# Editing an antibody Fv against GrpB

The target was GrpB, a protein from Bacillota, or possibly one domain of it. The site comprised β-strands with their neighbouring helices and loops.

Target sequence: MPGLCAKPIIDILLVVKDSADESAYVPDLEEDGYTLRIREPDWFQHRLFKGPDTDINLHVFSKGSSEIDRMLRFRNWLRINHSDRDKYANVKRNLAHRKWKHVQDYADAKGSIVQEIMGRANVVNEKKG

Starting Fv: VH: EVQLQQSGPGLVKPSQTLSLTCAISGDPVGGILKQWNWIRQSPSRGLEWLGRTGRRSKKKNDYAVSVKSRITINPDTSKNQFSLQLNSVTPEDTAVYYCARFVFPFPIDGDYDDNYVWGQGTMVTVSS VL: QAVVTQPASVSGSPGQSITISCTGTSSDDEYDNFFSWYQQHPGKAPKLIIYEHSERASGISYRFSGSKSGNTASLTISGLQAEDEANYYCSSEDFKVSFGGGTKVTVL

Folding the sequences together gives this model.
Amino acid sequence: MPGLCAKPIIDILLVVKDSADESAYVPDLEEDGYTLRIREPDWFQHRLFKGPDTDINLHVFSKGSSEIDRMLRFRNWLRINHSDRDKYANVKRNLAHRKWKHVQDYADAKGSIVQEIMGRANVVNEKKG
Amino acid sequence: EVQLQQSGPGLVKPSQTLSLTCAISGDPVGGILKQWNWIRQSPSRGLEWLGRTGRRSKKKNDYAVSVKSRITINPDTSKNQFSLQLNSVTPEDTAVYYCARFVFPFPIDGDYDDNYVWGQGTMVTVSS
Amino acid sequence: QAVVTQPASVSGSPGQSITISCTGTSSDDEYDNFFSWYQQHPGKAPKLIIYEHSERASGISYRFSGSKSGNTASLTISGLQAEDEANYYCSSEDFKVSFGGGTKVTVL
């Protein structure tokens, strides 16, 4: 079974004490070749960096942000749900065949399948818990 | 499925360089994530992470402070393997050496079952 | 480099529950860390049992559970069995990896 989709963008997560305190972590990321591309102070103080090879999106959030839990829940659901993993992989593969002007257009095109899958993941987590 | 197979000599003399190799199947060594690691284990120190490599190397977070001045970890894309070189060894470097696949920071989409894969281990004794 | 502390040994009788604690460095870290747990039998490589504080690795019994509170991670083994006798290591993971000193679990 394929793991990461080849060619499509790889999204990775870094959790820091305070993502708004950029001087505490941005120099480390720049030394590793990451470039700050998006700053979203009104959305969980999110920062997005492009990796040295441009196929990496590094997402930075503050410790305790609820978006961290949501992202990890999505990923961990796909580890155990092969049907949704296959659905998601197919959508990403189809999107990878298109050219995108902006990162946000790619993210918007994924939004529907992510919301659908998260709906299922949330129901199962509530029953376990 | 990612698998790791180690090779290298089990005996090294003090002051020489310890050299080990880890061959990778199921994934390319030259990927964009820094995911190829060396760990060692001795009775006195337990498990000790030594460092990692990927496409780009030699960043301040890539090596443990305890070995930073003596260690080099390099990928070899032609053989799909990565190496450990530890210079100027002493008997305190006697340990079982493991290669391993870990990715930090964490991927949030993709297949994660192949994270945390370990090689079989190589016992290295540093003795005259 | 983070310092990770765990007890040297823990013992229990068959069928009991035991808990191993693991405490990492807190105040000077710019990064939040994730905790993992490994089981190691003599002569074997470490085997991942828990990652991301509480997620069981593939094929690991539900008798193993993990949790985190503040800077302390906990591994609980319920229904203790003879084959659980092993060394257990926690690791603290950010850009670097730090292992605890290991805990020897003895089944009485």

All structures and binding effects described here were computed, and none was measured. Numbering is sequential along each chain. Binder residues are labelled heavy or light, and unlabelled residues belong to the target.

In the starting model, CDR-H3 made backbone hydrogen bonds to the strand residues Asp11 and Leu13, while CDR-L1 continued the pairing at Val15 and Lys17. Each variant was built on the running best and compared with it.

## Heavy P105I, heavy Y112V and light E52A

With heavy P105I, heavy Y112V and light E52A, predicted binding was reduced. In CDR-H3, heavy Pro105 had rested on Leu14 and Leu58, and heavy Tyr112 on Arg75 and Arg79. Light Glu52 had formed a salt bridge with Arg75. The variant could not be placed reliably, so its contacts were unknown, and the starting design was retained.

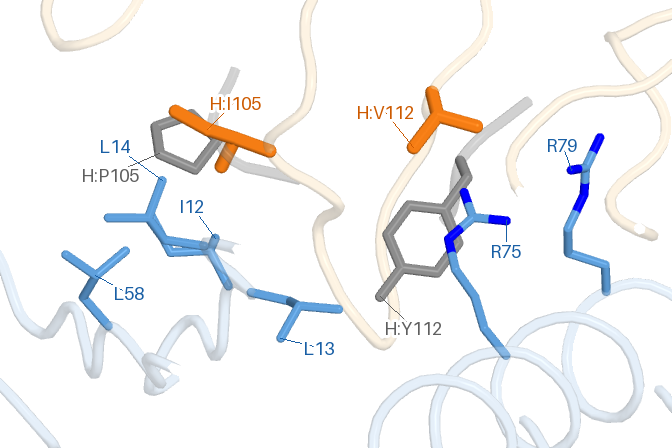
Heavy P105I and Y112V near Leu14, Leu58, Arg75 and Arg79, with old side chains gray, new ones orange and target residues blue. In every panel, a dashed line is a polar contact in that particular model; the discussion ignores those that don't recur across predictions.

## Heavy R55N and G110V

Heavy R55N and G110V left predicted binding essentially unchanged. Heavy position 55, in CDR-H2, had no persistent contact in either form. Heavy Gly110 had only grazed Gly3, whereas valine lay against Arg75 and Leu78. CDR-H2 gained contacts elsewhere, but heavy Pro105 lost Leu14, so gains and losses may have cancelled. Neither edit was kept.

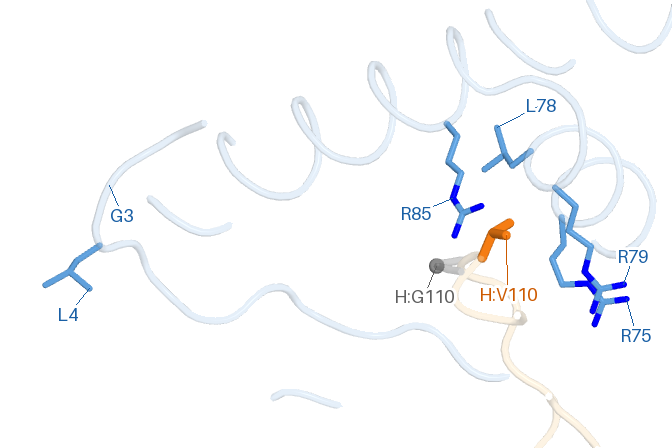
Heavy G110V near Gly3, Arg75, Leu78 and Arg79.

## Heavy I32R and F106I

The variant carrying heavy I32R and F106I was predicted to bind much better and became the running best. In CDR-H1, heavy Ile32 had touched Asp53 and Ile56, and arginine kept only Ile56. Heavy Ile106 preserved the phenylalanine's backbone hydrogen bond to Leu13. Arginine may suit the nearby acidic loop, and β-branched isoleucine favors strand geometry, but the contacts did not explain so large a gain.

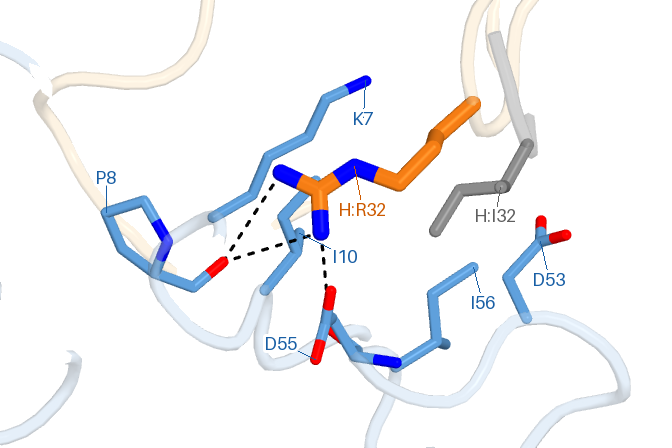
Heavy I32R near Ile10, Asp53, Asp55 and Ile56.

## Heavy R56L, D109W and D114Y

Heavy R56L, D109W and D114Y greatly reduced predicted binding and were discarded. Heavy Arg56 had only brushed Asp32, and heavy Asp114 had no lasting partner. Heavy Asp109, however, had hydrogen-bonded to Tyr88 and the Asp11 backbone and formed a salt bridge with Lys92. Tryptophan may have been too bulky for this polar spot, although no dependable model of the complex emerged to show it.

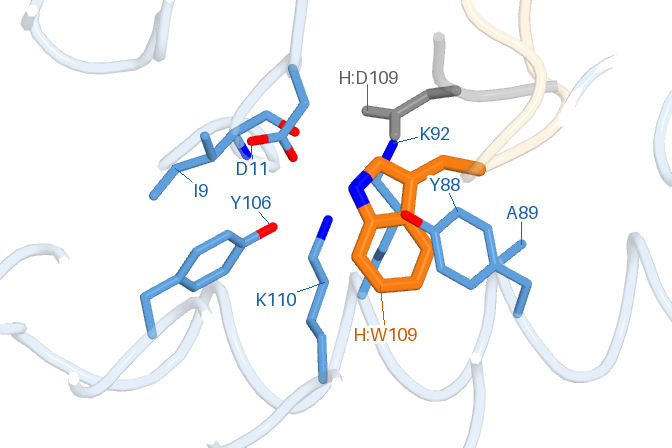
Heavy D109W near Asp11, Tyr88 and Lys92, with the variant laid onto the earlier design's pose.

## Heavy P105F and light D32F

Combining heavy P105F with light D32F gave a variant predicted to bind worse. Heavy Pro105 had contacted Ile12 and Leu58, and phenylalanine also reached Leu14, Leu29 and Tyr34. Light Phe32 retained the aspartate's backbone bond to Val15 and its packing against Val15 and Lys63. The wider contact may not have repaid the loss of proline's rigidity or of a negative charge near Lys63. The running best stood.

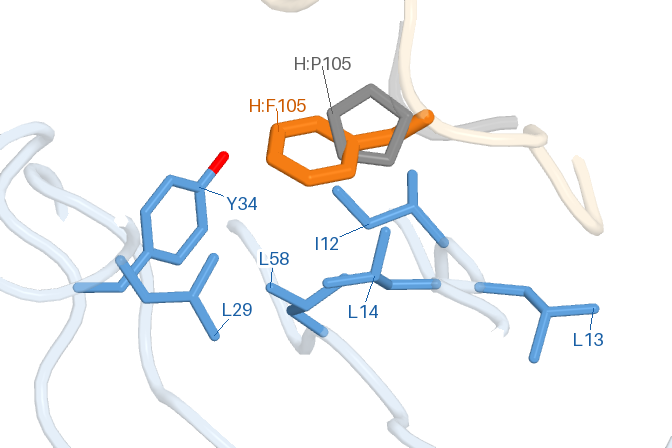
Heavy P105F near Ile12, Leu14, Leu29, Tyr34 and Leu58.

## Heavy I108K and D109K

With heavy I108K and D109K, predicted binding was sharply reduced, and both edits were dropped. Heavy Ile108 had nestled against Asp11, Leu13 and Met71, while heavy Asp109 had paired with Lys92. The variant's placement was uncertain. Plausibly, one lysine brought charge into a largely hydrophobic contact and the other repelled Lys92.

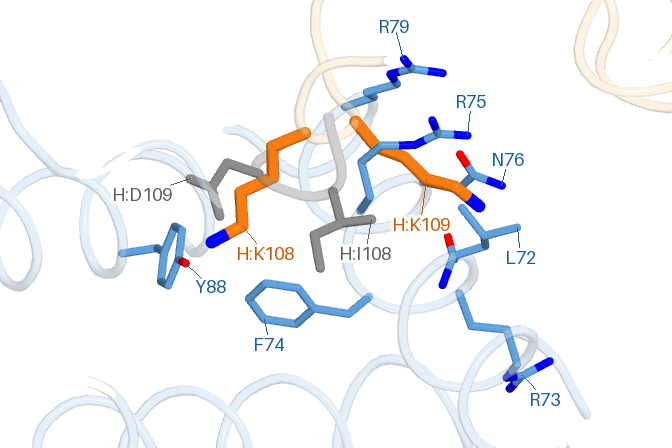
Heavy I108K and D109K near Arg75, Arg79 and Tyr88, with the variant laid onto the earlier design's pose.

## Heavy R56S and I108L

Heavy R56S and I108L improved predicted binding, and both were carried forward. Heavy Ser56, like the arginine before it, only skimmed the target. Heavy Leu108 kept the backbone bond to Asp11 and the isoleucine's packing, and added Ile12 and His59. Branching farther from the backbone may have let leucine fit this surface more closely, though the serine could also have contributed.

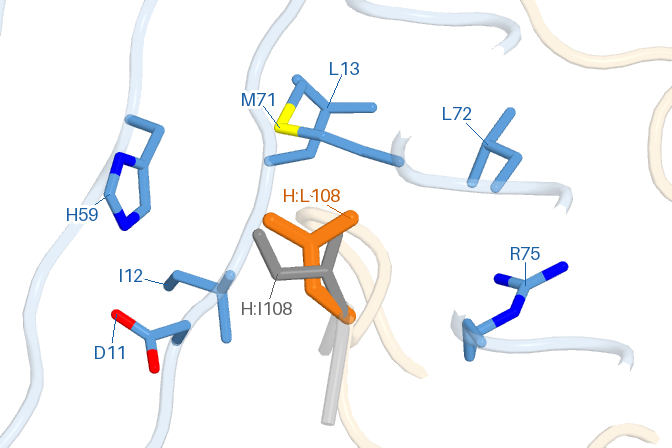
Heavy I108L near Asp11, Ile12, Leu13, His59 and Met71.

## Heavy I106M and Y112M

After heavy I106M and Y112M, the Fv was predicted to bind worse. Heavy Met106 maintained the backbone bond to Leu13 but packed against Leu72, where isoleucine had packed against Leu13 itself. Heavy Met112 lost the tyrosine's faint contacts with Ile10 and Arg79. Elsewhere, light Glu52 gained a salt bridge to Arg79, and light Glu55 lost its hydrogen bond to Asn76. Flexible methionine may have supported the strand pairing less well. Neither edit was adopted.

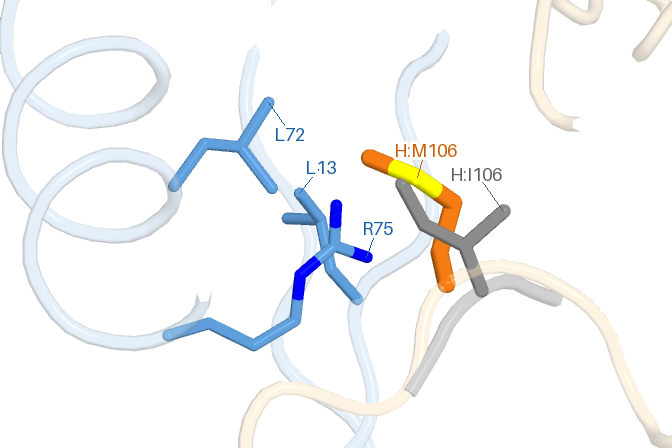
Heavy I106M near Leu13, Leu72 and Arg75.

## Heavy F104L and light Y31V

Heavy F104L with light Y31V reduced predicted binding substantially. Heavy Phe104 had leaned on Leu14, a contact leucine did not sustain. Light Tyr31 had covered Leu14, Val16 and Tyr25 and hydrogen-bonded to Asp28, whereas valine reached only Leu14. Heavy Pro105 also lost Leu14 and Leu58. The smaller side chains probably left this hydrophobic patch poorly covered, and both aromatics were retained.

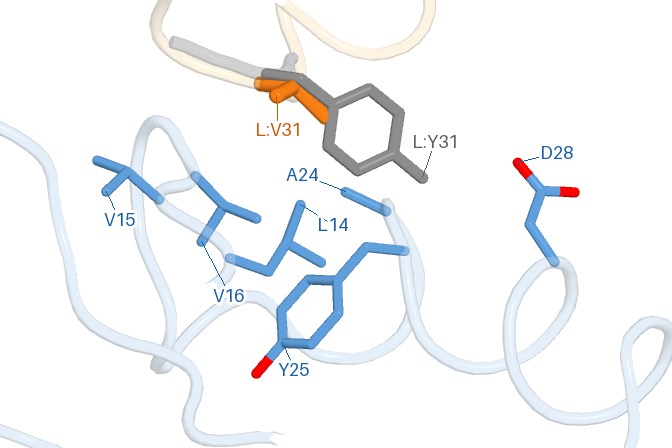
Light Y31V near Leu14, Val16, Tyr25 and Asp28.

## Heavy K58S, heavy K59W and light D32S

The variant with heavy K58S, heavy K59W and light D32S was predicted to bind far worse and was set aside. In CDR-H2, heavy Lys58 had touched Pro52, and heavy Lys59 had touched Asp32. Light Asp32 had made a backbone bond to Val15 and a salt bridge to Lys63. None of the replacements held a stable contact, and the Fv shifted on the target. Losing charges opposite Asp32 and Lys63 may have loosened it.

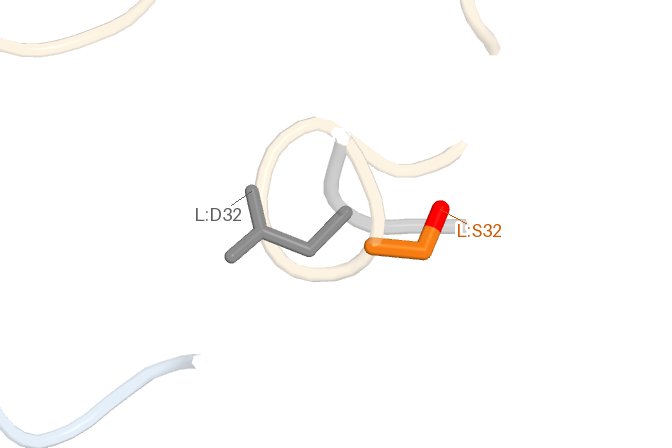
Light D32S, with the old binder laid onto the new pose and no target residue close enough to draw.

## Heavy Y112P and light D29E

Predicted binding was about the same with heavy Y112P and light D29E. Proline lay against Arg75 and Arg79, where heavy Tyr112 had only skirted Ile10 and Arg79. Light residue 29 stayed at the fringe of Lys17 with either acid. An aromatic ring thus appeared dispensable at heavy position 112, but the running best was not replaced.

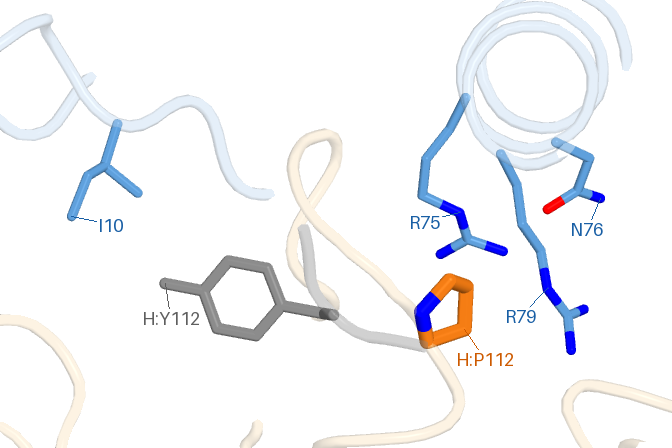
Heavy Y112P near Ile10, Arg75 and Arg79.

## Heavy K58S, K59R and D109N

With heavy K58S, K59R and D109N, predicted binding was improved, making this variant the running best. Heavy Ser58 traded contact with Pro52 for a hydrogen bond to the Glu31 backbone. Heavy Arg59 formed salt bridges with Asp28, Glu31 and Asp32, where lysine had merely touched Asp32. Its broad guanidinium group seemed well suited to this acidic helix.

Heavy Asn109 gave up the Lys92 salt bridge but removed a like-charge pairing with Asp11, hydrogen-bonding to that side chain and to the Ile9 and Asp11 backbones. Heavy Arg32 and heavy Arg55 also gained salt bridges, to Asp53 and Asp28 respectively. No single edit could be credited, especially as heavy K58S had also appeared in a much poorer variant.

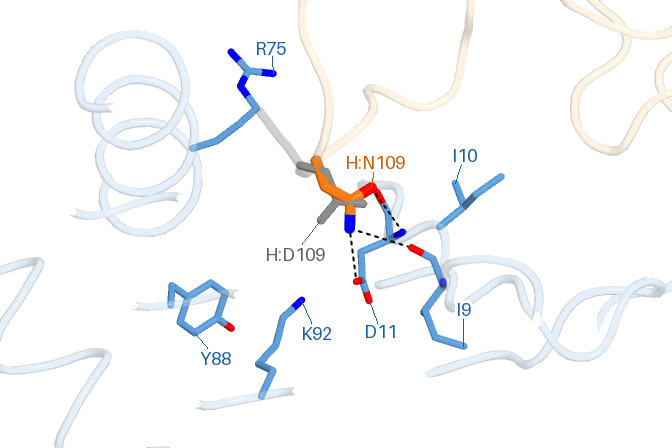
Heavy D109N near Ile9, Asp11, Tyr88 and Lys92.

## Heavy K34S and D111E

Heavy K34S and D111E markedly reduced predicted binding and were not kept. Heavy position 34 had no regular target partner before or after. Heavy Asp111 had formed a salt bridge with Arg85, which glutamate lost despite its identical charge, and CDR-H2 contacts with Asp28 and Asp32 also disappeared. Side-chain length may have mattered, or heavy Lys34 may have supported the loops indirectly.

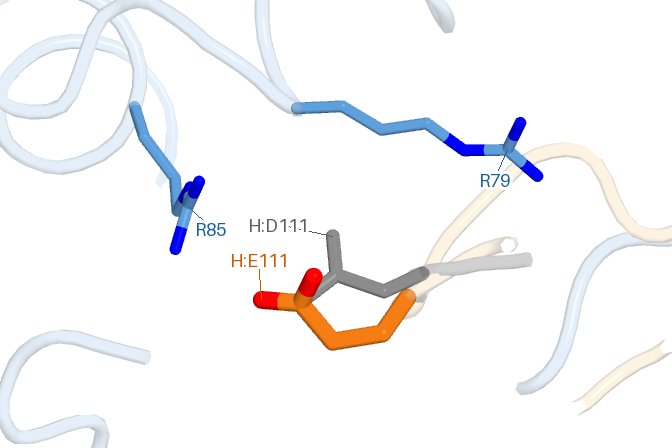
Heavy D111E near Arg79 and Arg85.

## Light N33D and E55Q

Light N33D and E55Q made no appreciable difference to predicted binding. Light residue 33 remained without a consistent contact, and light Gln55 hydrogen-bonded to Asn76 as glutamate had, suggesting that this bond needed no charge. Heavy Gly110 lost its backbone bond to Arg79. The running best stayed in place.

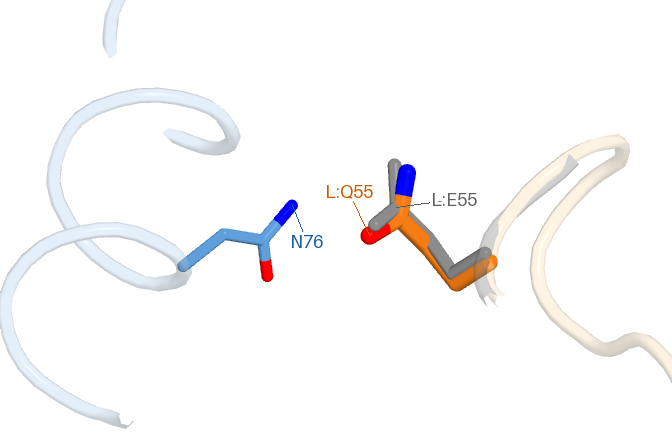
Light E55Q beside Asn76.

## What the predictions favored against GrpB

The best design overall carried heavy I32R, R56S, K58S, K59R, F106I, I108L and D109N. Its interface was modelled with confidence, and it was predicted to bind far better than the starting Fv.

Final Fv: VH: EVQLQQSGPGLVKPSQTLSLTCAISGDPVGGRLKQWNWIRQSPSRGLEWLGRTGRSSSRKNDYAVSVKSRITINPDTSKNQFSLQLNSVTPEDTAVYYCARFVFPIPLNGDYDDNYVWGQGTMVTVSS VL: QAVVTQPASVSGSPGQSITISCTGTSSDDEYDNFFSWYQQHPGKAPKLIIYEHSERASGISYRFSGSKSGNTASLTISGLQAEDEANYYCSSEDFKVSFGGGTKVTVL

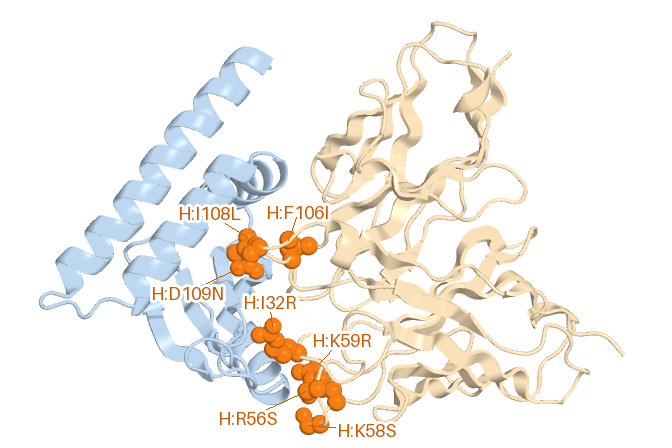
The final complex, with the target pale blue, the binder pale orange and side chains differing from the start as orange spheres.

Because edits came in groups, preferences at individual positions remained inferences. The predictions favored backbone pairing along Asp11 to Lys17, with branched hydrophobic side chains at heavy 106 and 108 and a small, neutral hydrogen-bonding residue at heavy 109. Heavy Phe104, heavy Pro105 and light Tyr31 covered the hydrophobic patch around Leu14.

Around this core, they favored complementary charge: arginines at heavy 32, 55 and 59 facing Asp53 and the acidic helix, and acids at heavy 111, light 32 and light 52 facing Arg85, Lys63 and Arg75. They argued against shrinking the aromatics over Leu14, replacing heavy Pro105, putting lysine at heavy 108 or 109 or tryptophan at heavy 109, and disturbing the acids opposite Arg85 and Lys63.